The target is a rhodanese-like domain-containing protein from Arcobacteraceae: MKSLILTSIISFTLSTTLLATEIKRAPTPSKDTAKTTLGLYVKAKDAQDYLQKDKDAILIDVRTPSELMFIGMSKRVDFHIPFKILDSSIYSEKTKAYNMKKNKYFLKEILFELKKAKTNKNTPIFITCRSGSTRSAPVVNILAKEGFTNVWTITDGFQGSKQKDGKLKGQRVINGLQHSGYEWSTKLDKNKIWYKCKYKDLYSIKDKKECTK

The starting binder is a nanobody, numbered sequentially along the chain like the target: QVQLVESGGGSVQAGGSLRLSCAASGYTSSIFTLGWFRQAPGKEREGVAALSTVTGVTYYADSVKGRFTVSLDNAKNTVYLQMNSLKPEDTALYYCAADTNLGADRLRPSSYDYWGQGTQVTVSA

Computed backbone of the complex, before any changes:
Amino acid sequence: MKSLILTSIISFTLSTTLLATEIKRAPTPSKDTAKTTLGLYVKAKDAQDYLQKDKDAILIDVRTPSELMFIGMSKRVDFHIPFKILDSSIYSEKTKAYNMKKNKYFLKEILFELKKAKTNKNTPIFITCRSGSTRSAPVVNILAKEGFTNVWTITDGFQGSKQKDGKLKGQRVINGLQHSGYEWSTKLDKNKIWYKCKYKDLYSIKDKKECTK
Amino acid sequence: QVQLVESGGGSVQAGGSLRLSCAASGYTSSIFTLGWFRQAPGKEREGVAALSTVTGVTYYADSVKGRFTVSLDNAKNTVYLQMNSLKPEDTALYYCAADTNLGADRLRPSSYDYWGQGTQVTVSA
Repeated sequence: MKSLILTSIISFTLSTTLLATEIKRAPTPSKDTAKTTLGLYVKAKDAQDYLQKDKDAILIDVRTPSELMFIGMSKRVDFHIPFKILDSSIYSEKTKAYNMKKNKYFLKEILFELKKAKTNKNTPIFITCRSGSTRSAPVVNILAKEGFTNVWTITDGFQGSKQKDGKLKGQRVINGLQHSGYEWSTKLDKNKIWYKCKYKDLYSIKDKKECTK
Repeated sequence: QVQLVESGGGSVQAGGSLRLSCAASGYTSSIFTLGWFRQAPGKEREGVAALSTVTGVTYYADSVKGRFTVSLDNAKNTVYLQMNSLKPEDTALYYCAADTNLGADRLRPSSYDYWGQGTQVTVSA
């Protein structure tokens, strides 16, 4: 009689460990540049809802510093590492605008911050860029190649989609982190944002010399 | 600047076990991979096992898979190599190494920029 009661008590305690919240999946994007090898897609609102409940989950913004300055950044962002940086010396005929160049040290910088945050391969990591179209997915793939298994692209990004009709036509006011009901600001936390040479101790001797001026 | 200090080497009979330790100090936040290498007399240094300090993913040479286990204690900045079912061909000087440059091959010596002094492992028949 006593052994049956103890077995029931043990079963009840094991059952309570299964209350983990699931991340609500978004549809696979149609654009190939937005697809990832992990196949983990989430809308900005659903990502923020999850991030409220899981303090160990990581939100990374990979936009340029000027996008943060003028458009803003989610207050929930753990850290900012730009995937690309403005290249004001090159006009792009493809985009009819300034080009962007790779952040040469992107991988070292993001892995340094993930290590500092004490992540493991299973930590939920959310990657946002402007729209989810071209930058967040390559970042997810880079992290997957490093062994992270739980990395999500935010398919509507920070600014979301362009409005198709009306007086706001062509403006990004539909969805995204900016329109998810969660806090964002152009007042940036200096401890969270990237600046040139912030990670200079990760750089080659040649490149580190450019940081001593 | 990273310093690596190995310990735990010694002599055992075939079939025995040893546990190697490597304490890392200095700028350890820049270490992305910790690896174990070995060099037998007259042979080239070869990769044995490695561990990502970021993801915890492990890598093993085929000759040691199932017998050796690499692990990391983050609080102590110490990487371990548990060596079980030791064979005479495991006799070598064992080195701890650190990669701060994200080398492509985690079991190749050229991917690592910091090295310990080595600790001797001798396995008698």

Nothing here is measured in a laboratory; every structure and binding effect is a computed prediction.

Would the binder swaps Ser29→Met, Ile31→His, Val54→Leu and Thr55→Asn make it better? Probably not; it looks far worse, and cannot be placed reliably on the target. In the starting design, our baseline, Ile31 in the CDR1 loop hydrogen-bonds through its backbone to the target's Lys115, while Val54 in CDR2 rests against the target's Leu111 and Phe148. Larger side chains may crowd these spots, but no single swap can be blamed.

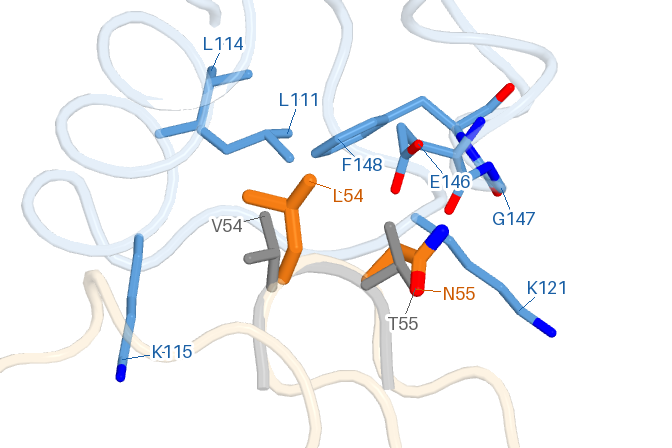
Val54→Leu and Thr55→Asn are overlaid on the baseline pose near the target's Leu111, Lys121 and Phe148, with old side chains gray, new ones orange and target residues blue. Here and below, any dashes link polar atoms that lie close in one sampled model; some don't hold up in repeat predictions, and the text doesn't count them.

Do Ser29→Asp and Thr55→Asn disrupt association with the target? No, association is predicted to improve. Ser29 only grazed the target, whereas Asp29 makes a backbone hydrogen bond to its Lys115. Thr55 leaned on the target's Lys121, Gly147 and Phe148; Asn55 trades Gly147 for Asn120, bonds backbone to backbone with Lys121 and hydrogen-bonds to the Glu146 backbone. A short amide plausibly suits these exposed backbone groups. Neighboring Val54 also gains contacts with the target's Leu114 and Thr119. Both swaps enter the baseline.

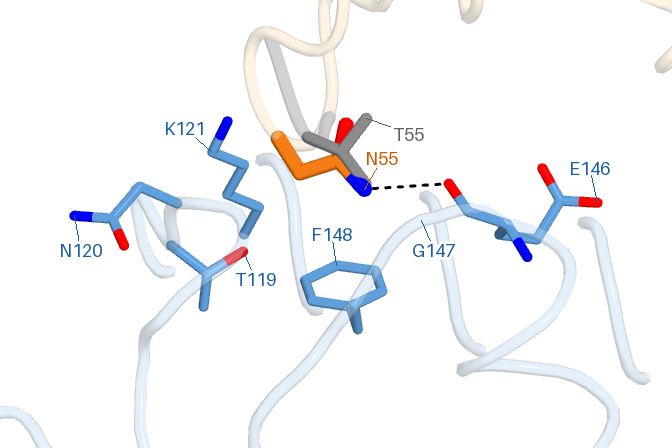
Thr55→Asn is shown with the target's Asn120, Lys121, Glu146 and Phe148.

If Phe32→Leu and Tyr59→Arg were adopted, would they be worth keeping? No, predicted binding declines sharply. Phe32 in CDR1 spans the target's Lys108, Leu111 and Phe112, but leucine reaches only Leu111, a residue that the binder's Leu102 now loses. Arg59 gives up tyrosine's faint contact with the target's Glu146, despite the complementary charge. The likelier cause is that leucine covers less of this greasy helix face than a ring does.

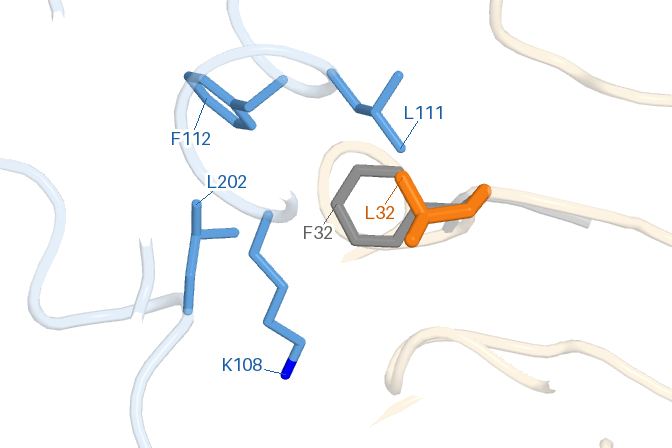
Phe32→Leu is shown with the target's Lys108, Leu111 and Phe112.

What do Thr28→Gln and Tyr59→Phe do to affinity for the target? They lower it, by prediction. Gln28 keeps threonine's hydrogen bond to the target's Lys115, understandably, since that bond uses the backbone. Phe59, lacking tyrosine's hydroxyl, no longer brushes the target's Glu146. Such small differences do not really explain the decline.

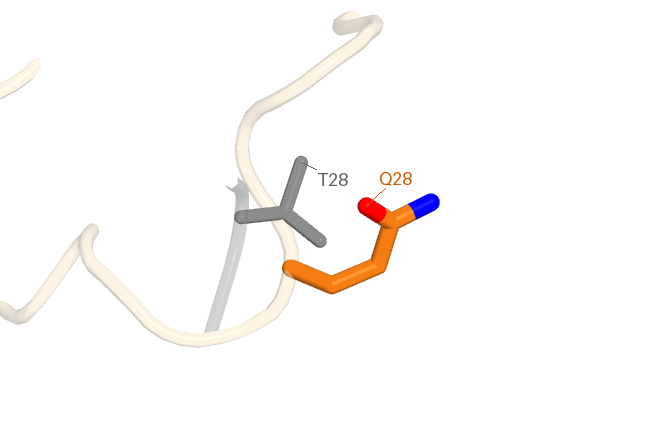
Thr28→Gln is shown with no target residue close enough to draw.

Would Phe32→Tyr and Leu102→His make the binder better? Probably not; it looks far worse, with no trustworthy model of the complex. In the baseline, Leu102 in CDR3 lies against the target's Leu107, Lys108 and Leu111, sharing that helix with Phe32. Both swaps bring polar atoms to a largely nonpolar surface, where shedding water may cost more than it returns.

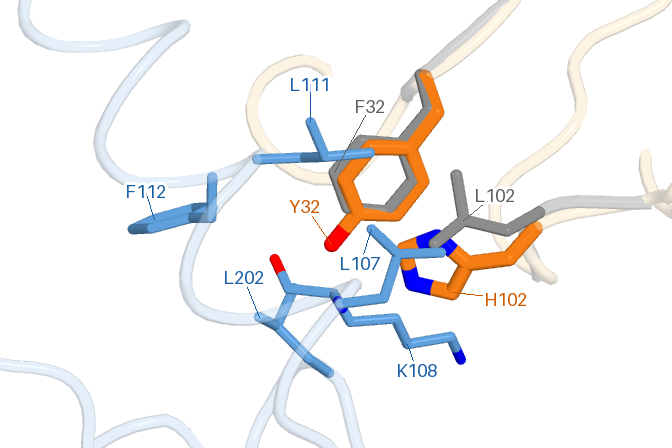
Phe32→Tyr and Leu102→His are overlaid on the baseline pose near the target's Leu107, Leu111 and Phe112.

Do Thr28→Ile, Asp29→Leu, Ser30→Pro and Phe32→Tyr disrupt association? Yes, severely, according to the prediction, which finds no dependable binding position. The binder's Thr28 and Asp29 both offer backbone hydrogen bonds to the target's Lys115, and a rigid proline next door could bend that stretch out of register. Tyr32 is again a suspect too.

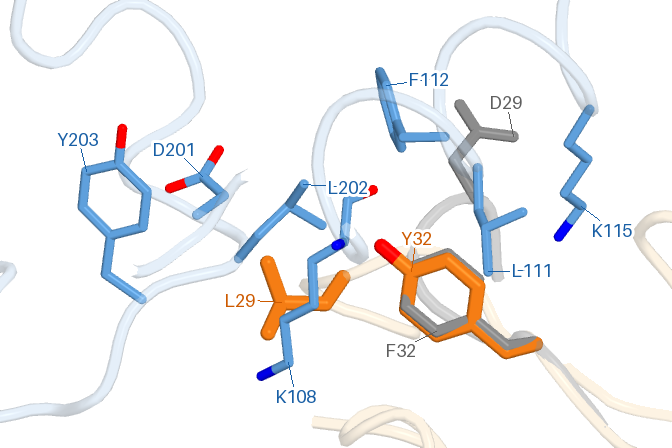
Phe32→Tyr and Asp29→Leu are overlaid on the baseline pose near the target's Leu111, Phe112 and Lys115.

If Asp29→Ser and Leu102→Gly were adopted, would they be worth keeping? No, computed binding falls steeply and the binder's placement becomes uncertain. Serine merely restores a starting residue, so suspicion falls on glycine, which removes the side chain covering the target's Leu107 and Leu111. In this sequence, nothing appears to compensate.

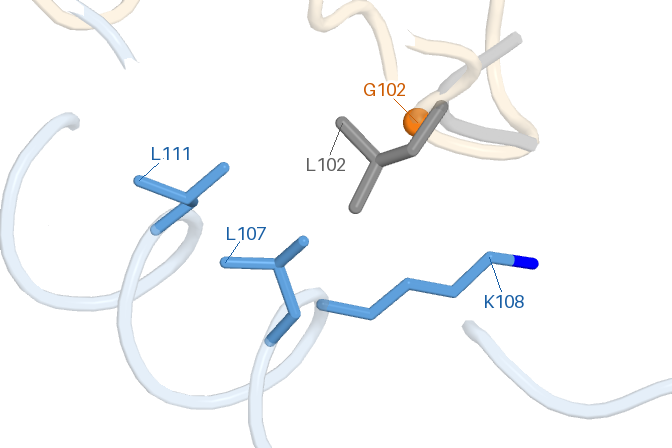
Leu102→Gly is overlaid on the baseline pose near the target's Leu107, Lys108 and Leu111.

What do Thr28→Ser, Asp29→Leu, Ser30→Ala and Leu102→Ile do to affinity? They are expected to lower it. Ile102 touches the same target residues as leucine, positions 28 and 29 keep their backbone bonds to Lys115, and Leu29 adds contact with Phe112. The binder's Thr53 gains a hydrogen bond to Lys115, while Val54 loses its backbone bond to the target's Thr119. These mixed changes give no clear reason for the drop.

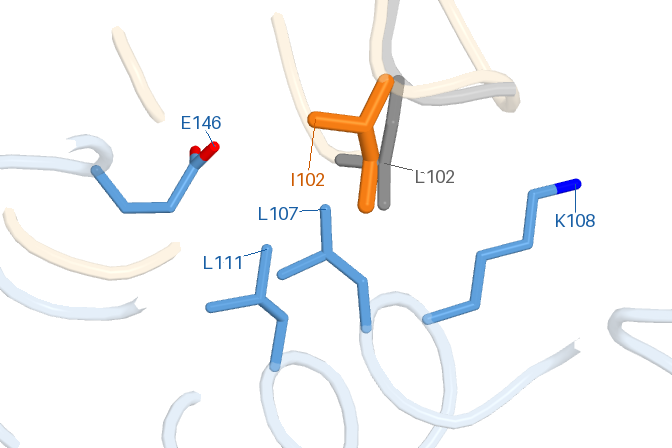
Leu102→Ile is shown with the target's Leu107, Lys108 and Leu111.

Would Asn101→Gln and Leu102→Gly make the binder better? Probably not; it looks far worse and has no convincing docked arrangement. Asn101 hydrogen-bonds to the target's Lys108 in the baseline. Lengthening that amide while deleting the adjacent leucine side chain may loosen CDR3's hold on the helix.

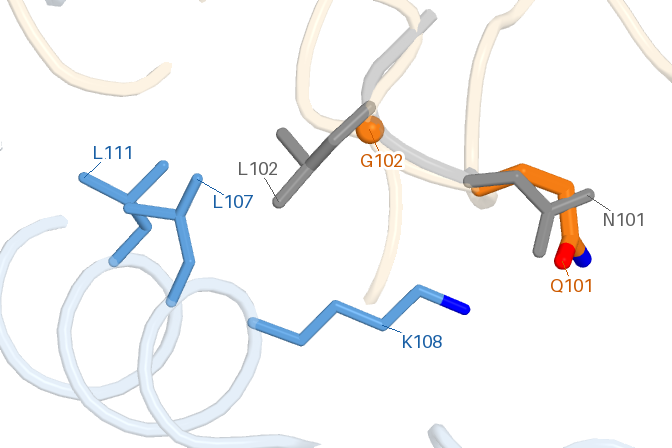
Leu102→Gly and Asn101→Gln are overlaid on the baseline pose near the target's Leu107, Lys108 and Leu111.

Do Asp29→Ser and Arg106→Lys disrupt association? No, predicted association is essentially unaffected. Ser29 exchanges the backbone bond to the target's Lys115 for contact with Phe112. In CDR3, Arg106's salt bridge to the target's Glu146 fades to a glancing touch with the shorter lysine. Neither lost interaction seems indispensable, but without a gain the baseline stays.

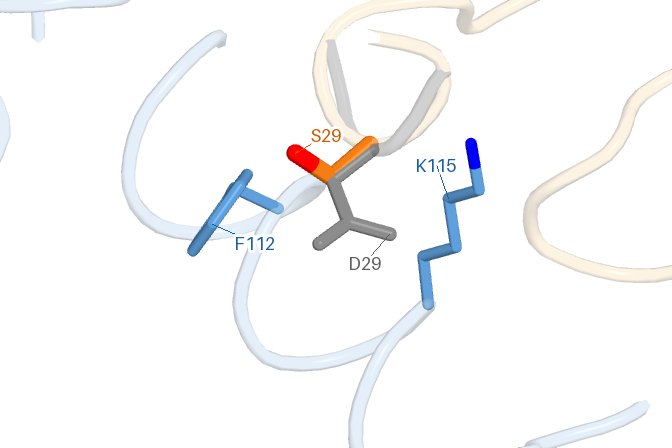
Asp29→Ser is shown with the target's Phe112 and Lys115.

If Asp29→Glu and Thr53→Ile were adopted, would they be worth keeping? No, modelled binding declines. Glu29 retains the backbone bond to the target's Lys115, and Ile53 in CDR2 rests against that lysine as threonine did. The contacts leave the result unexplained, although isoleucine does remove a hydroxyl that could pair with the lysine's charged tip.

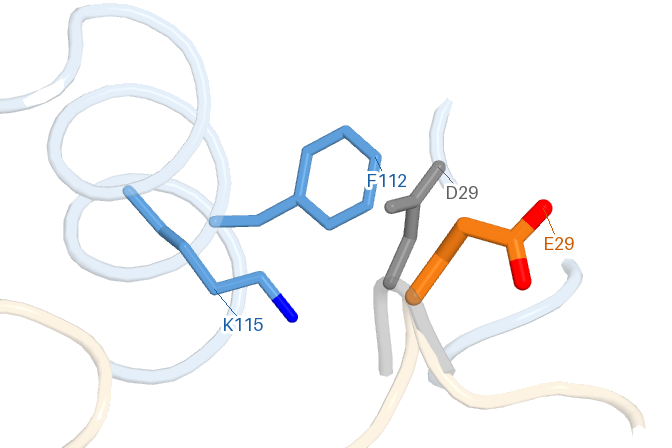
Asp29→Glu is shown with the target's Phe112 and Lys115.

What do Ser30→Thr, Asn55→Gln, Asn101→Asp and Leu102→Tyr do to affinity? They lower it greatly in the prediction, leaving the complex poorly defined. Glutamine may be too long for Asn55's niche beside the target's Lys121 and Phe148, and tyrosine too bulky for Leu102's place on the helix. Asp101 could in principle attract the target's Lys108, but any such benefit is invisible here.

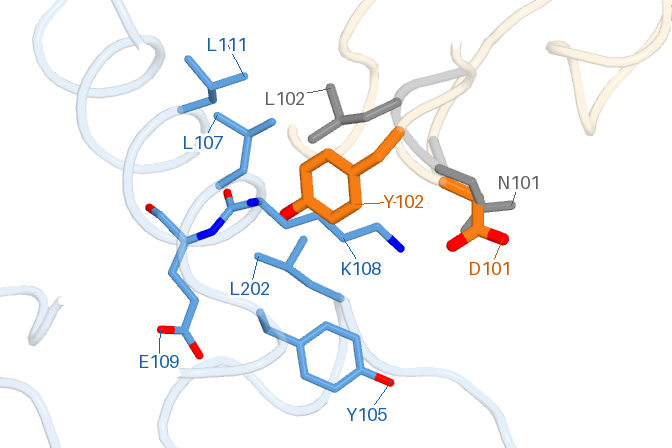
Leu102→Tyr and Asn101→Asp are overlaid on the baseline pose near the target's Leu107, Lys108 and Leu111.

Would Asn55→Thr, Asn101→His, Leu102→Gly and Arg106→Lys make the binder better? Probably, yes. His101 lies against the target's Lys108 in place of asparagine's hydrogen bond. Gly102 only skims the helix, but the binder's Gly103 gains a backbone bond to the target's Glu146, and Lys106 now holds the salt bridge to that glutamate. Thr55 keeps the backbone bond with the target's Lys121 and regains Gly147. The gain comes despite Asp29 losing its bond to Lys115, Thr53 its contact there, and Val54 its bond to Thr119.

Gly102 appeared earlier in two much poorer variants, so its effect seems to depend on its neighbors. Perhaps, with His101 beside it, its flexibility lets CDR3 settle toward Glu146. All four swaps join the baseline, with the credit shared.

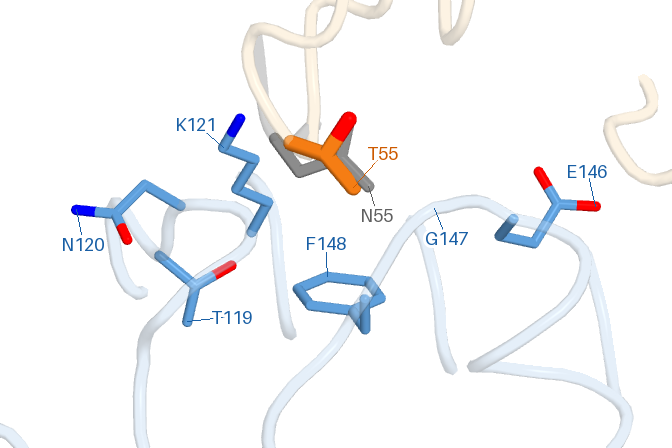
Asn55→Thr is shown with the target's Lys121, Gly147 and Phe148.

Do Thr55→Gln and Thr100→Lys disrupt association? Yes, the predicted disruption is large, and no stable placement emerges. Glutamine again replaces a compact residue nestled against the target's Lys121, Gly147 and Phe148. Thr100 sits just within reach of the target's Lys108, so a lysine there could add charge repulsion.

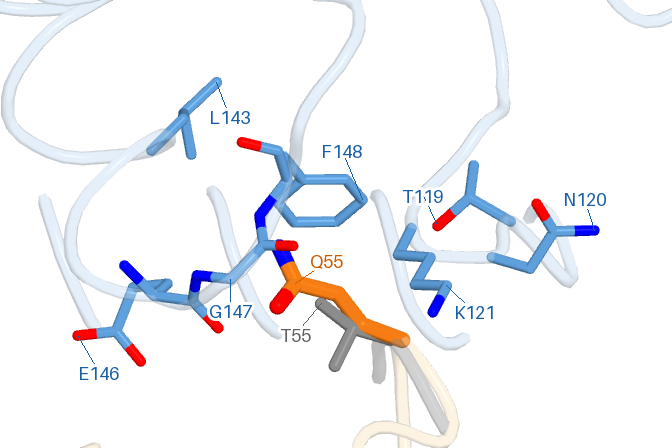
Thr55→Gln is overlaid on the baseline pose near the target's Lys121, Gly147 and Phe148.

If Asp29→Glu and Val54→Ile were adopted, would they be worth keeping? Yes, predicted binding improves. Ile54 meets the same target residues as valine, namely Leu111, Leu114, Lys115 and Phe148, and its extra carbon may fill this hydrophobic hollow more snugly. Glu29, like aspartate before it, makes only fleeting contact. The binder's Tyr27 gains the target's Leu202 and Thr53 hydrogen-bonds to Lys115, while Thr55 loses its backbone bond with Lys121. Isoleucine is the more plausible contributor, though it is not tested alone. Both swaps are carried forward.

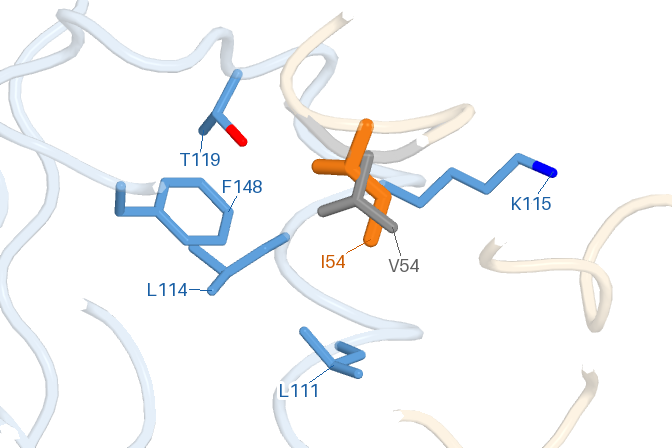
Val54→Ile is shown with the target's Leu111, Leu114, Lys115 and Phe148.

What do Thr53→Asp and His101→Asn do to affinity? They are computed to lower it drastically, with the binding position no longer resolved. Aspartate might seem a natural partner for the target's Lys115, but it replaces threonine's working hydrogen bond with a charge that may be costly to bury. Asn101 removes the ring lying on the target's Lys108, and every variant with Gly102 but without His101 has fared badly.

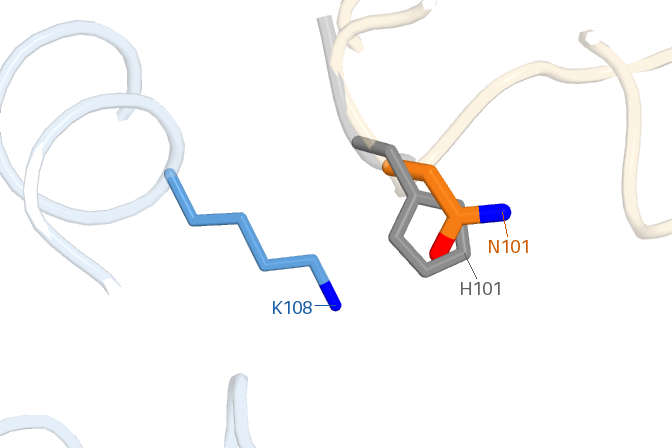
His101→Asn is overlaid on the baseline pose near the target's Lys108.

Would Thr28→Arg, Phe32→Gln, Ile54→Leu and Gly102→Thr make the binder better? Probably not; it looks far worse, and the model cannot seat it with any certainty. Gln32 takes the aromatic ring off the target's Leu111 and Phe112, Leu54 changes the shape presented to the hollow, and Arg28 brings positive charge near the target's Lys115. Thr102 could also stiffen CDR3. Any of these might be responsible.

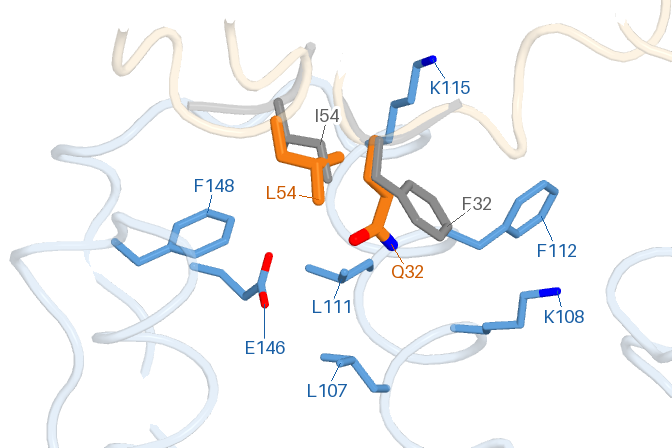
Ile54→Leu and Phe32→Gln are overlaid on the baseline pose near the target's Leu111, Phe112 and Phe148.

Do Phe32→Trp and Thr55→Gln disrupt association? Yes, association is predicted to suffer greatly, again without a credible bound structure. Tryptophan stays aromatic but may be too broad for phenylalanine's seat among the target's Lys108, Leu111 and Phe112. Gln55 has accompanied a steep decline each time it appears, so the two effects cannot be separated.

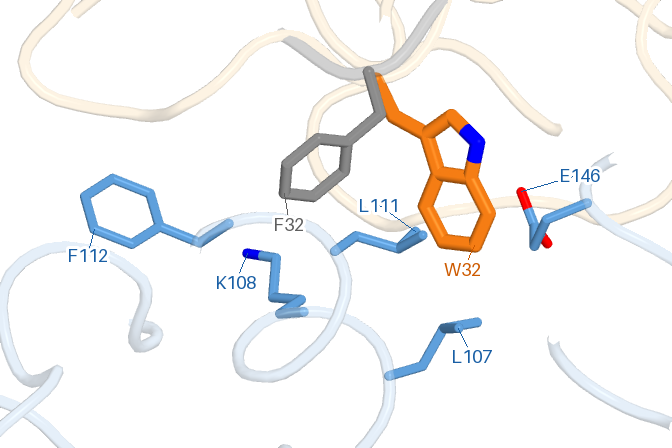
Phe32→Trp is overlaid on the baseline pose near the target's Lys108, Leu111 and Phe112.

The best design overall is the baseline from round 15, which differs from the start by Ser29→Glu, Val54→Ile, Asn101→His, Leu102→Gly and Arg106→Lys. It is predicted to be far better than the starting nanobody, with a confidently modelled interface.

Its sequence is: QVQLVESGGGSVQAGGSLRLSCAASGYTESIFTLGWFRQAPGKEREGVAALSTITGVTYYADSVKGRFTVSLDNAKNTVYLQMNSLKPEDTALYYCAADTHGGADKLRPSSYDYWGQGTQVTVSA

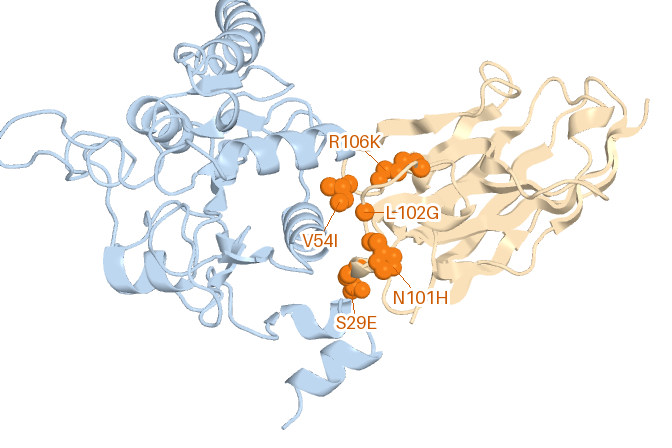
The final complex is shown with the target pale blue, the binder pale orange and side chains that differ from the start as orange spheres.

So what does this target want from a binder? The predictions favor closely fitted hydrophobic side chains around its Leu111: phenylalanine at binder position 32, reaching Lys108 and Phe112, and a β-branched residue at 54, preferably isoleucine, reaching Leu114 and Phe148. They favor compact threonine or asparagine at 55, and the binder's Tyr27 stays against the target's Asp201 and Leu202.

Polar contacts frame that core. The target's Lys115 takes hydrogen bonds from the backbone of the binder's Thr28 and Ile31 and from Thr53, while position 29 accepts serine or an acid. In CDR3, the favored combination is His101 against the target's Lys108, flexible Gly102, and Gly103 and Lys106 engaging the target's Glu146.

The predictions argue against replacing Phe32 or Thr53, leucine at 54, glutamine at 55, and glycine at 102 without histidine at 101. Since every round changes several residues, these warnings are recurring patterns, and no single swap's effect is established.